How does a protein grip a surface where greasy side chains lie among polar and charged ones? The target is a lipocalin-like domain-containing protein from Saprospiraceae, and its site mixes aromatic rings, methionines and leucines with carboxylates and exposed backbone. Burying the greasy groups releases water, but burying polar groups without partners carries a cost.

Target: MNKSIYLFLFMLIGASCKKDTLINNSLIKGKWMVTEAHRDGKKTKMMSGAYFYFDDSIISTNYMGADNQFYYYIDKNNIFEKTHNELLFQTLLDKEQNLIFETKIQNVPFTLKLKKE

Starting nanobody: QVQLVESGGGLVQPGGSLRLSCAASGSVFTVSARGWYRQAPGEQRESVASMKSTGRKEYADSVKGRFTISRDNAKNTVALQMNSLKPEDTAVYYCHAKISFFFFGFDYWGQGTQVTVSS

In silico complex, binder last:
């Protein structure tokens, strides 16, 4: 077995995992379905059927406070509610085009995996 | 976007009545609370009347029996009927709502409407 082949494949796999995409209003515009959620690192069935909707200036959800519309802005992949400058979600876009939201609710970490509808 | 707009303020003689209205615009929304606050010059802002999403109403002691909060869900408005007005009721009246997004609650305020009860 040629060890140089394994090193080459390992480096290619590692490089593909390093790519992060900066999000912006245009990229996240639309409807994003929650496909998976974790509470304190454990998978939860909370938010089953939940989604988030974005246009150029507003965010809304069908989950808790359904259809209420808020101004948002994005700064370094963090989504903020604009009127109060409240951090809603830290985000990343993974290599499979899932949008990942991270937030804390009463100091409990939540992670949401979202897929564009 | 959520905006709160008050109307119905003005000048009235003692013993008179006014009806304040607060419209929420820019969205169809679910609120955890709505209410009216007031602030006279040099005073702290105080709660006057509030209504929970359940319909439970609460009033400041100084206005009980004289003021009534109500809502019209079809028009997305909340109103304050103010009867038997006194000079002490002179203040800027502010509409308030606490509006939910996910597990967040956000406080929104109108710009205020002046109520003046002149002796």
């Amino acid at each position: 077995m040629n060890k140089s082949i394994y090193l080459f494949l390992f480096m290619l796999i590692g490089a593909s995992c390093k790519k992060d995409t900066l999000i912006n209003n245009s990229l996240i515009k639309g409807k994003w379905m929650v496909t998976e959620a974790h509470r304190d690192g454990k998978k939860t069935k909370m938010m089953s059927g939940a989604y988030f909707y974005f246009d150029d200036s507003i965010i809304s959800t069908n989950y808790m406070g359904a259809d209420n519309q808020f101004y948002y802005y994005i700064d370094k992949n963090n989504i903020f509610e604009k009127t109060h400058n409240e951090l809603l979600f830290q985000t990343l876009l993974d290599k499979e085009q899932n949008l990942i939201f991270e937030t804390k609710i009463q100091n409990v970490p939540f992670t949401l995996k979202l897929k564009k509808e | 976007q959520v905006q709160l707009v008050e109307s119905g303020g003005g000048l009235v003689q003692p013993g008179g009545s006014l009806r304040l209205s607060c419209a929420a615009s820019g969205s169809v929304f679910t609120v955890s609370a709505r209410g009216w606050y007031r602030q006279a010059p040099g005073e702290q802002r105080e709660s006057v009347a509030s209504m929970k999403s359940t319909g439970r109403k609460e009033y400041a002691d100084s206005v009980k029996g004289r003021f009534t909060i109500s809502r019209d869900n079809a028009k997305n408005t909340v109103a304050l009927q103010m009867n038997s007005l006194k000079p002490e009721d002179t203040a800027v009246y502010y509409c308030h709502a606490k509006i939910s997004f996910f597990f967040f609650g956000f406080d929104y305020w109108g710009q205020g409407t002046q109520v003046t009860v002149s002796s």

All structures and outcomes here are computed, so every binding effect is a prediction. Numbering runs sequentially along each chain, not by an antibody scheme. Edits are always in the binder, and the residues they touch are the target's. The starting design is our first running best.

Problem 1. Binder Ser27, in CDR1, touches Gln69. In CDR3, Phe101 nestles among Phe52, Ile59, Phe70, Leu88 and Phe89, while Phe103 meets Met46, Met47, Tyr63, Met64 and Ile105. After p.Ser27Val, p.Phe101Gly and p.Phe103Leu, is the binder predicted to attach better?

Solution. No, it is expected to attach far less well, and no reliable pose emerges. Glycine would leave a hydrophobic pocket empty, a likely cause, though the edits cannot be separated.

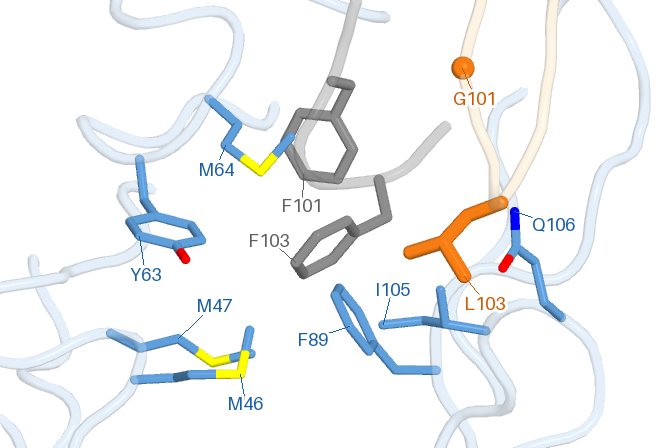
Edits p.Phe101Gly and p.Phe103Leu overlaid on the earlier pose near target Met47, Tyr63 and Phe89, with old side chains gray, new ones orange and target residues blue. Dashes in these pictures mark polar contacts in a single prediction; the text follows the consensus of the predictions, so the two can differ.

Problem 2. Binder Thr30 makes a backbone hydrogen bond to Asn68. Phe102 sits against Met47, Phe52, Tyr63 and Phe89, pairing backbones with Met64. Do p.Thr30Arg and p.Phe102Tyr make the modelled binder less sticky?

Solution. Yes, much less sticky in the prediction, with its placement uncertain. Tyrosine may bury an unpartnered hydroxyl, or the long arginine may disturb CDR1.

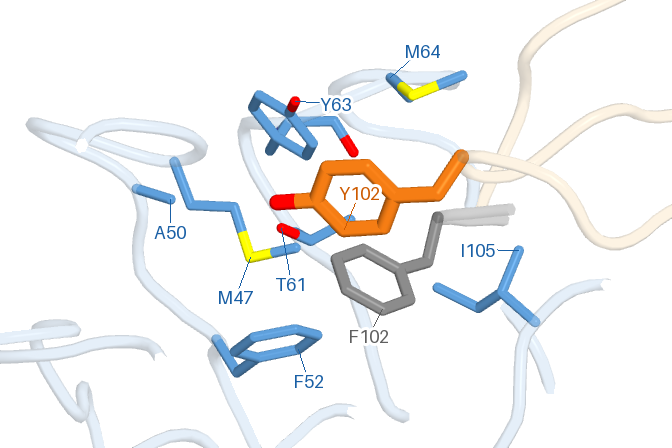
Edit p.Phe102Tyr overlaid on the earlier pose near target Met47, Phe52 and Tyr63.

Problem 3. Binder Phe102 occupies that aromatic niche, and Phe106 lies across Phe70, Glu81, His84 and Glu86. True or false: p.Phe102Trp with p.Phe106Lys changes predicted binding very little.

Solution. False; predicted binding deteriorates sharply, and the docking is unresolved. Lysine could pair with the glutamates but sacrifices a flat packing face, while tryptophan may overfill the niche.

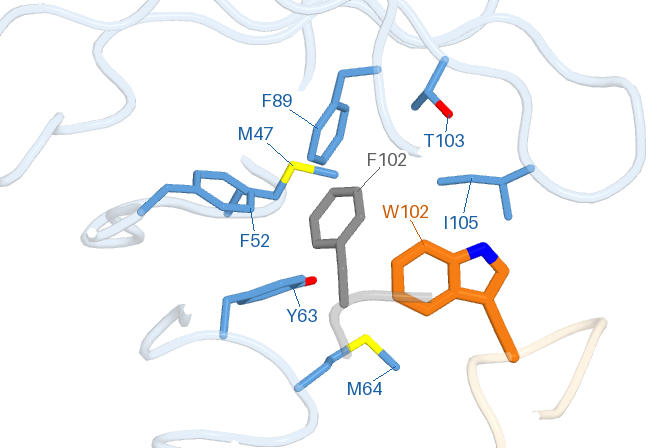
Edit p.Phe102Trp overlaid on the earlier pose near target Phe52, Tyr63 and Phe89.

Problem 4. Binder Ser27 rests on Gln69, and Phe104 on Glu86 and Leu88. Suppose someone swaps in p.Ser27Met and p.Phe104Leu. Would that be an upgrade?

Solution. No, a large predicted downgrade, without a trustworthy pose. Leucine remains greasy, so perhaps ring shape matters at 104, unless methionine is the trouble.

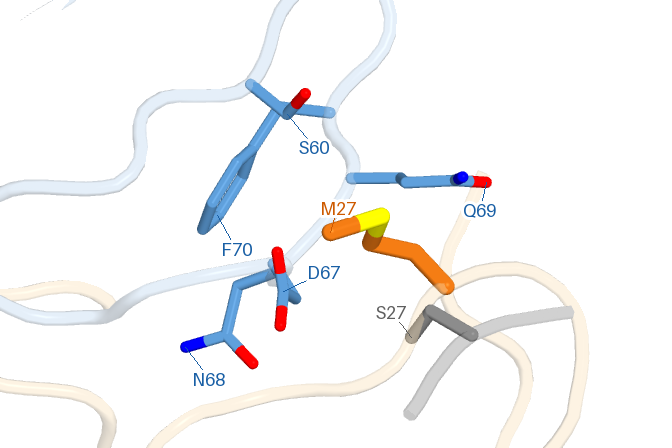
Edit p.Ser27Met overlaid on the earlier pose near target Asn68, Gln69 and Phe70.

Problem 5. Binder Val28 grazes Asn68, while Phe101 and Phe103 fill their hydrophobic sites. Can a variant with p.Val28Ile, p.Phe101Ile and p.Phe103Val out-bind the running best?

Solution. No, it is predicted to fall far short and finds no convincing position. Branched side chains probably cannot reach as far as the rings.

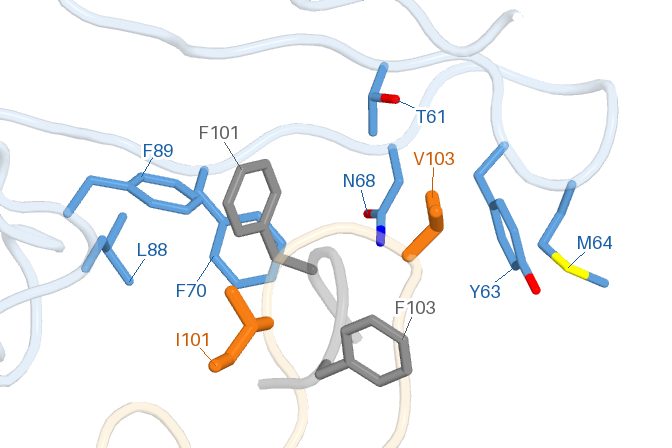
Edits p.Phe101Ile and p.Phe103Val with target Tyr63, Phe70, Leu88 and Phe89.

Problem 6. In CDR1, Gly26 has no lasting target contact and Phe29 only brushes Asn68. Does the binder attach better after p.Gly26Asp and p.Phe29Met?

Solution. Yes, it is predicted to attach better, and this becomes the running best. Met29 lies against Asp67 and gains a backbone hydrogen bond to Asn68, while Asp26 still makes no steady contact. Flexible methionine may let the loops settle together, although aspartate could contribute by shaping CDR1.

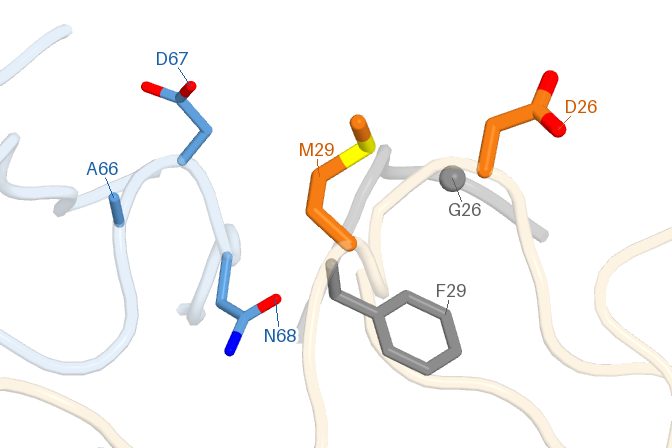
Edits p.Phe29Met and p.Gly26Asp with target Ala66, Asp67 and Asn68.

Problem 7. Binder Met29 contacts Asp67 and Asn68, and Phe104 covers Glu86 and Leu88. Tyr108 leans on Phe70, Thr83 and His84 and hydrogen-bonds to Glu81. With p.Met29Arg, p.Phe104Arg and p.Tyr108Thr, does stickiness drop?

Solution. Yes, computed stickiness drops steeply, leaving no dependable pose. Arginines near carboxylates look attractive, but exposed salt bridges may not repay the loss of two rings.

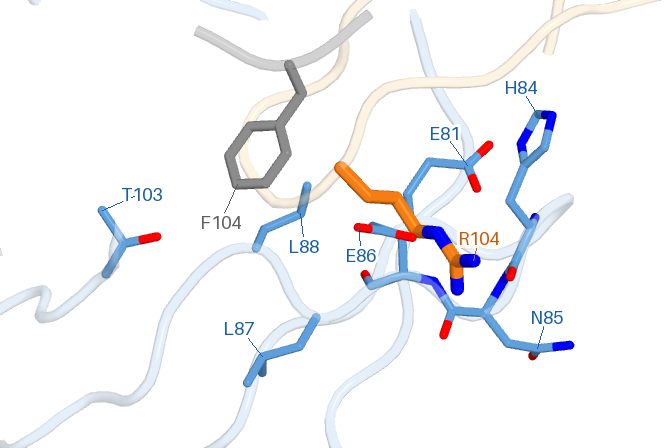
Edit p.Phe104Arg overlaid on the earlier pose near target Glu86 and Leu88.

Problem 8. Binder Phe101 fills the pocket lined by Phe52 and Phe89, and Phe104 touches Leu88. True or false: p.Phe101Glu with p.Phe104Met makes little difference.

Solution. False; modelled binding is far worse, and the complex is poorly defined. Stripping water from a carboxylate to bury it among hydrocarbons is costly, making Glu101 the likelier suspect.

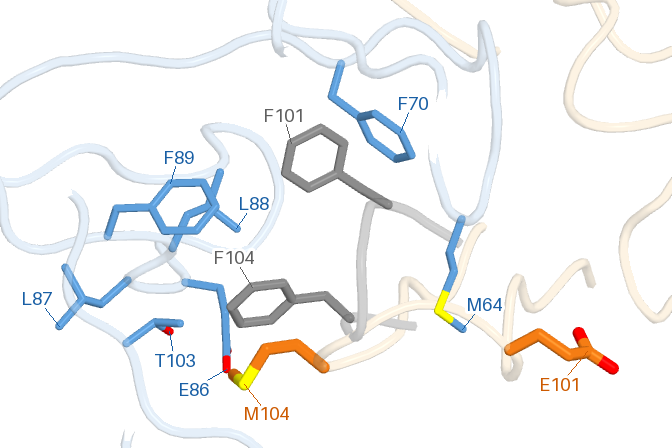
Edits p.Phe101Glu and p.Phe104Met overlaid on the earlier pose near target Phe70, Leu88 and Phe89.

Problem 9. Binder Ser27 now pairs backbones with Gln69, Met29 meets Asp67, and Tyr108 bonds to Glu81. Would p.Ser27Asp, p.Met29Arg and p.Tyr108Ala be an upgrade?

Solution. No, a severe predicted downgrade, with no settled placement. Alanine offers neither tyrosine's ring nor its hydroxyl, though the new CDR1 charges may also matter.

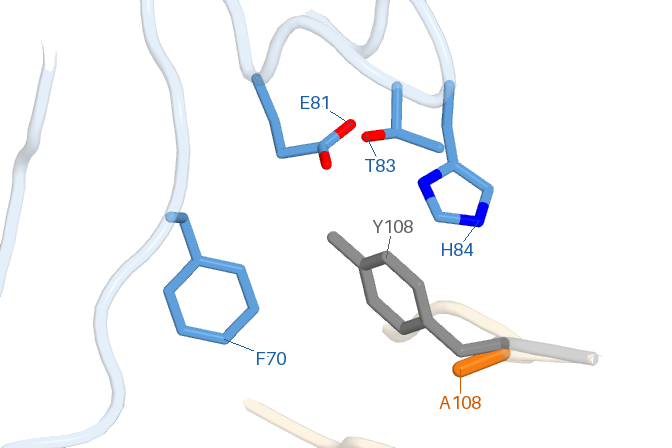
Edit p.Tyr108Ala overlaid on the earlier pose near target Phe70, Glu81, Thr83 and His84.

Problem 10. Binder Val28 skims Asn68, Phe101 reaches Phe52 and Phe89, and Phe103 reaches Met46 and Met47. Can p.Val28Ile, p.Phe101Val and p.Phe103Val together out-bind the running best?

Solution. No, the prediction falls far short, and the pose shifts. Val101 touches only Phe70 and Glu81, and Val103 keeps only Tyr63 and Ile105. Ile28 gains Ile58, Gln69, Phe70 and Tyr71, but Thr30 and Ile99 lose Asn68. New contacts elsewhere apparently cannot replace well-filled pockets.

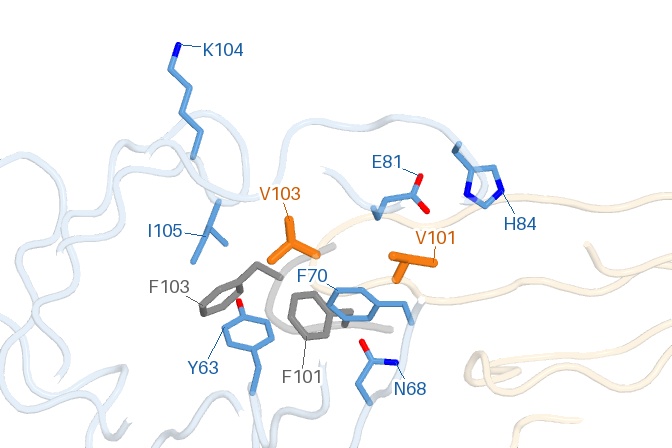
Edits p.Phe101Val and p.Phe103Val with target Tyr63, Phe70, Glu81 and Ile105.

Problem 11. Binder Ser27 bonds to the Gln69 backbone, and Phe103 lies among methionines, Tyr63 and Ile105. Is attachment better after p.Ser27Glu and p.Phe103Trp?

Solution. No, predicted attachment is much weaker, and no credible pose appears. Tryptophan may be too large, or glutamate may be unwelcome near the target's acidic Asp67.

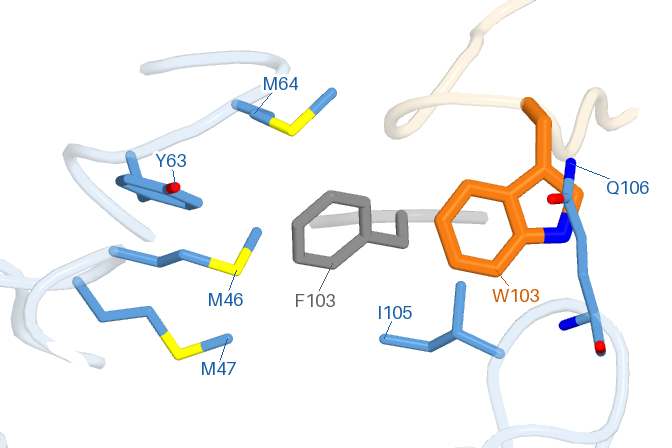
Edit p.Phe103Trp overlaid on the earlier pose near target Met46, Met47, Tyr63 and Ile105.

Problem 12. Binder Thr30 and Ser100 both hydrogen-bond to Asn68, while Arg34 has no steady target contact. Do p.Thr30Ser, p.Arg34Met and p.Ser100Val make the binder less sticky?

Solution. No, it is predicted to become stickier, and all three edits enter the running best. Val100 keeps its backbone bond and adds packing against Met64 and Gly65, plausibly burying more nonpolar surface. Ser30 retains the backbone bond to Asn68 but loses threonine's additional one. Met34 makes no lasting contact, so contacts cannot explain any part it plays.

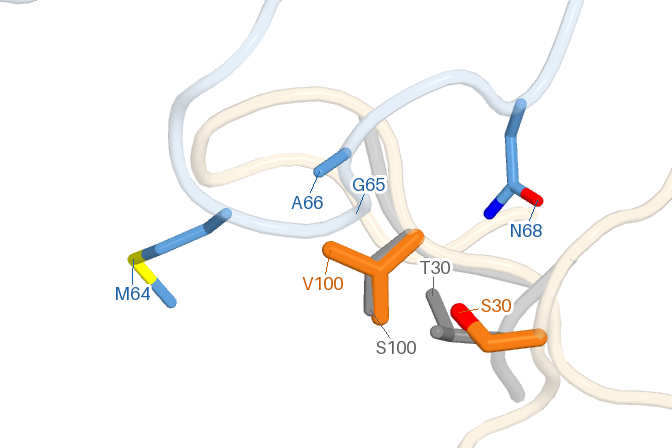
Edits p.Ser100Val and p.Thr30Ser with target Met64, Gly65 and Asn68.

Problem 13. Binder Ser27 pairs with Gln69, and Phe106 spans Phe70, Glu81, His84, Glu86 and now Leu88. True or false: p.Ser27Gly with p.Phe106Val barely changes binding.

Solution. False; predicted binding deteriorates greatly, and the pose is indeterminate. Valine probably cannot span that patch, and glycine may loosen CDR1.

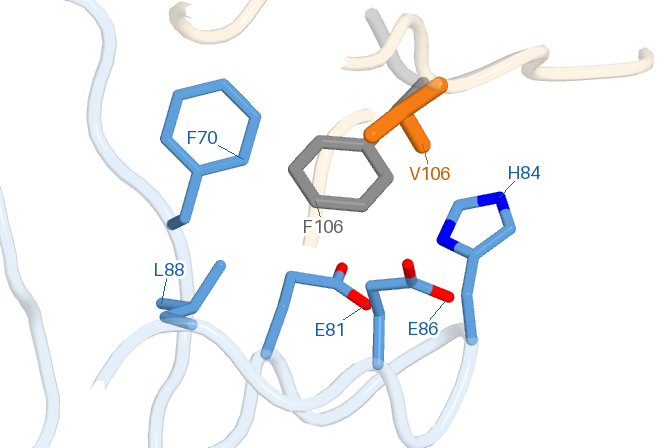
Edit p.Phe106Val overlaid on the earlier pose near target Phe70, Glu81, His84 and Leu88.

Problem 14. Binder Val28 grazes Asn68, Met29 holds Asp67 and Asn68, and Phe101 occupies its pocket. Would swapping in p.Val28Thr, p.Met29His and p.Phe101Trp be an upgrade?

Solution. No, a major computed downgrade, without a reliable arrangement. The pocket may exclude larger rings as well as disfavor smaller side chains, though the CDR1 edits cloud that inference.

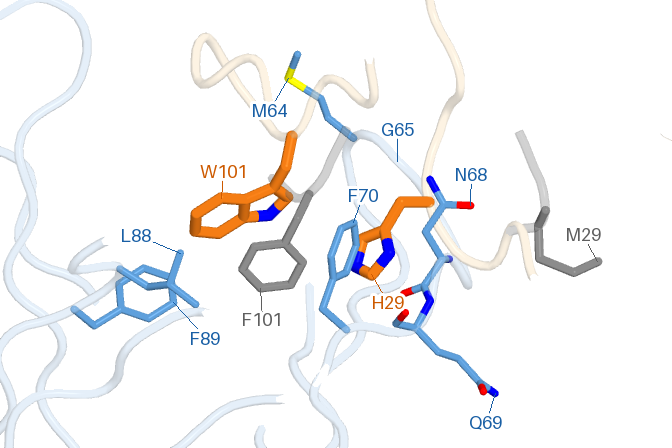
Edits p.Phe101Trp and p.Met29His overlaid on the earlier pose near target Asn68, Phe70 and Phe89.

Problem 15. Binder Ser27 again starts on Gln69, and Phe106 across Phe70 and His84. Can p.Ser27Phe with p.Phe106Val out-bind the running best?

Solution. No, it is expected to fall far short, with its position unresolved. Val106 fares badly alongside both a tiny and a bulky residue at 27, which casts suspicion on it without isolating it.

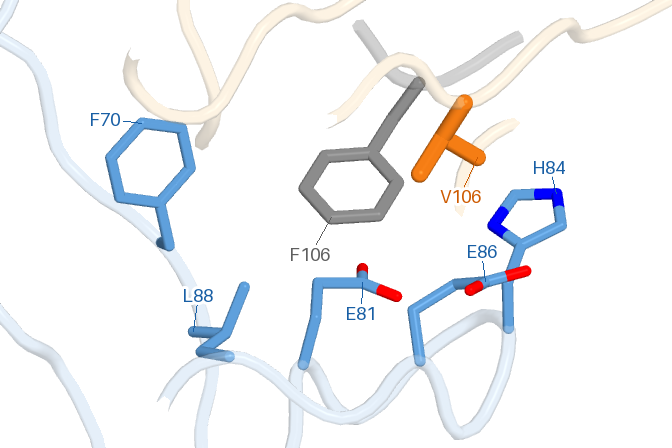
Edit p.Phe106Val with target Phe70, Glu81, His84, Glu86 and Leu88.

Problem 16. Binder Phe101 and Phe104 both touch Leu88, with Phe101 also reaching Ile59 and Phe89. Does the binder attach better after p.Phe101Tyr and p.Phe104Asn?

Solution. No, modelled attachment is far poorer, and no clear pose forms. Both edits bring polar groups to greasy contacts, and even an added hydroxyl may crowd the pocket.

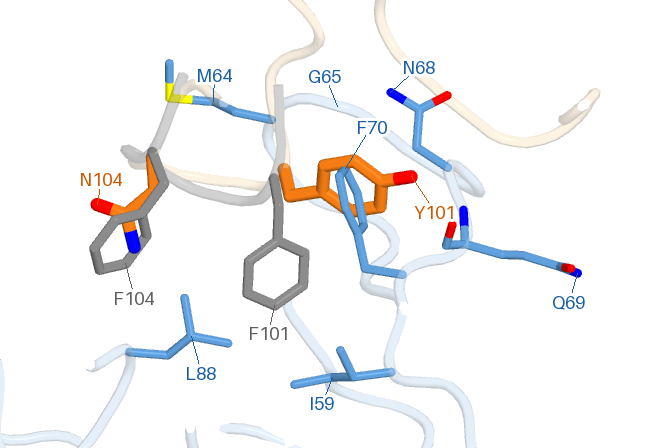
Edits p.Phe101Tyr and p.Phe104Asn overlaid on the earlier pose near target Ile59, Phe70 and Leu88.

Problem 17. Binder Met29 meets Asp67 and Asn68, Ile99 rests on Asn68 and Phe70, and Phe101 sits in its pocket. With p.Met29Asp, p.Ile99Leu and p.Phe101Ile, is the binder less sticky?

Solution. Yes, far less sticky by prediction, and it docks differently. Asp29 has no steady contact, perhaps repelled by the target's Asp67. Leu99 moves to His84, and Ile101 touches Phe70, Glu81 and Leu88 but misses Phe52 and Phe89, suggesting that it no longer anchors the loop.

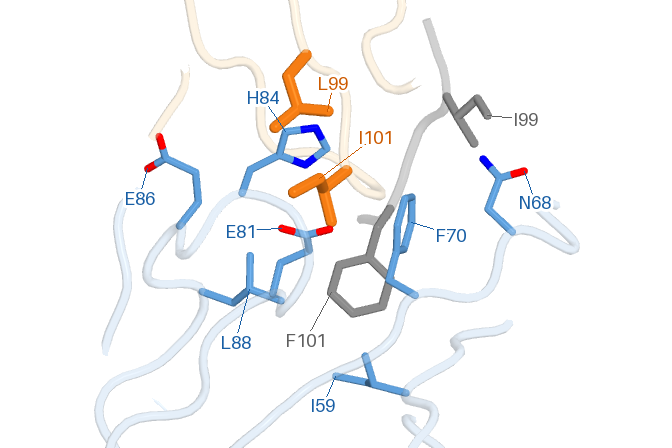
Edits p.Phe101Ile and p.Ile99Leu with target Phe70, Glu81, His84 and Leu88.

The best design overall comes from trial 12 and carries p.Gly26Asp, p.Phe29Met, p.Thr30Ser, p.Arg34Met and p.Ser100Val. Its predicted binding is far better than the start's, with moderate confidence in the interface.

Final nanobody: QVQLVESGGGLVQPGGSLRLSCAASDSVMSVSAMGWYRQAPGEQRESVASMKSTGRKEYADSVKGRFTISRDNAKNTVALQMNSLKPEDTAVYYCHAKIVFFFFGFDYWGQGTQVTVSS

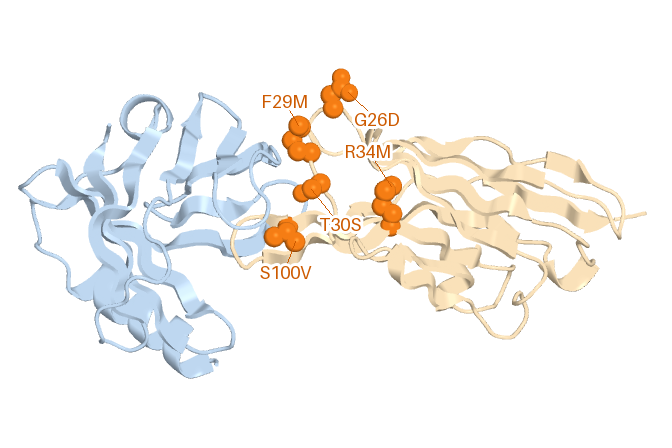
The whole final complex, with the target pale blue, the binder pale orange and side chains that differ from the start as orange spheres.

What does this target want? The predictions favor an aromatic CDR3: Phe101 and Phe102 in the hydrophobic region around target Phe52 and Phe89, Phe103 among the methionines, Phe104 on Leu88, Phe106 across Phe70 and His84, and Tyr108 offering its hydroxyl to Glu81. Every variant that replaces one of these rings fares far worse, although each carries other edits too.

Around that core, the predictions favor backbone hydrogen bonds to the target's Asn68 and Gln69, supported in the binder by serines at 27 and 30, flexible methionine at 29, and compact hydrophobic side chains at 99 and 100. They argue against shrinking the rings, enlarging them, making them more polar, or trading them for charges merely because glutamates lie nearby.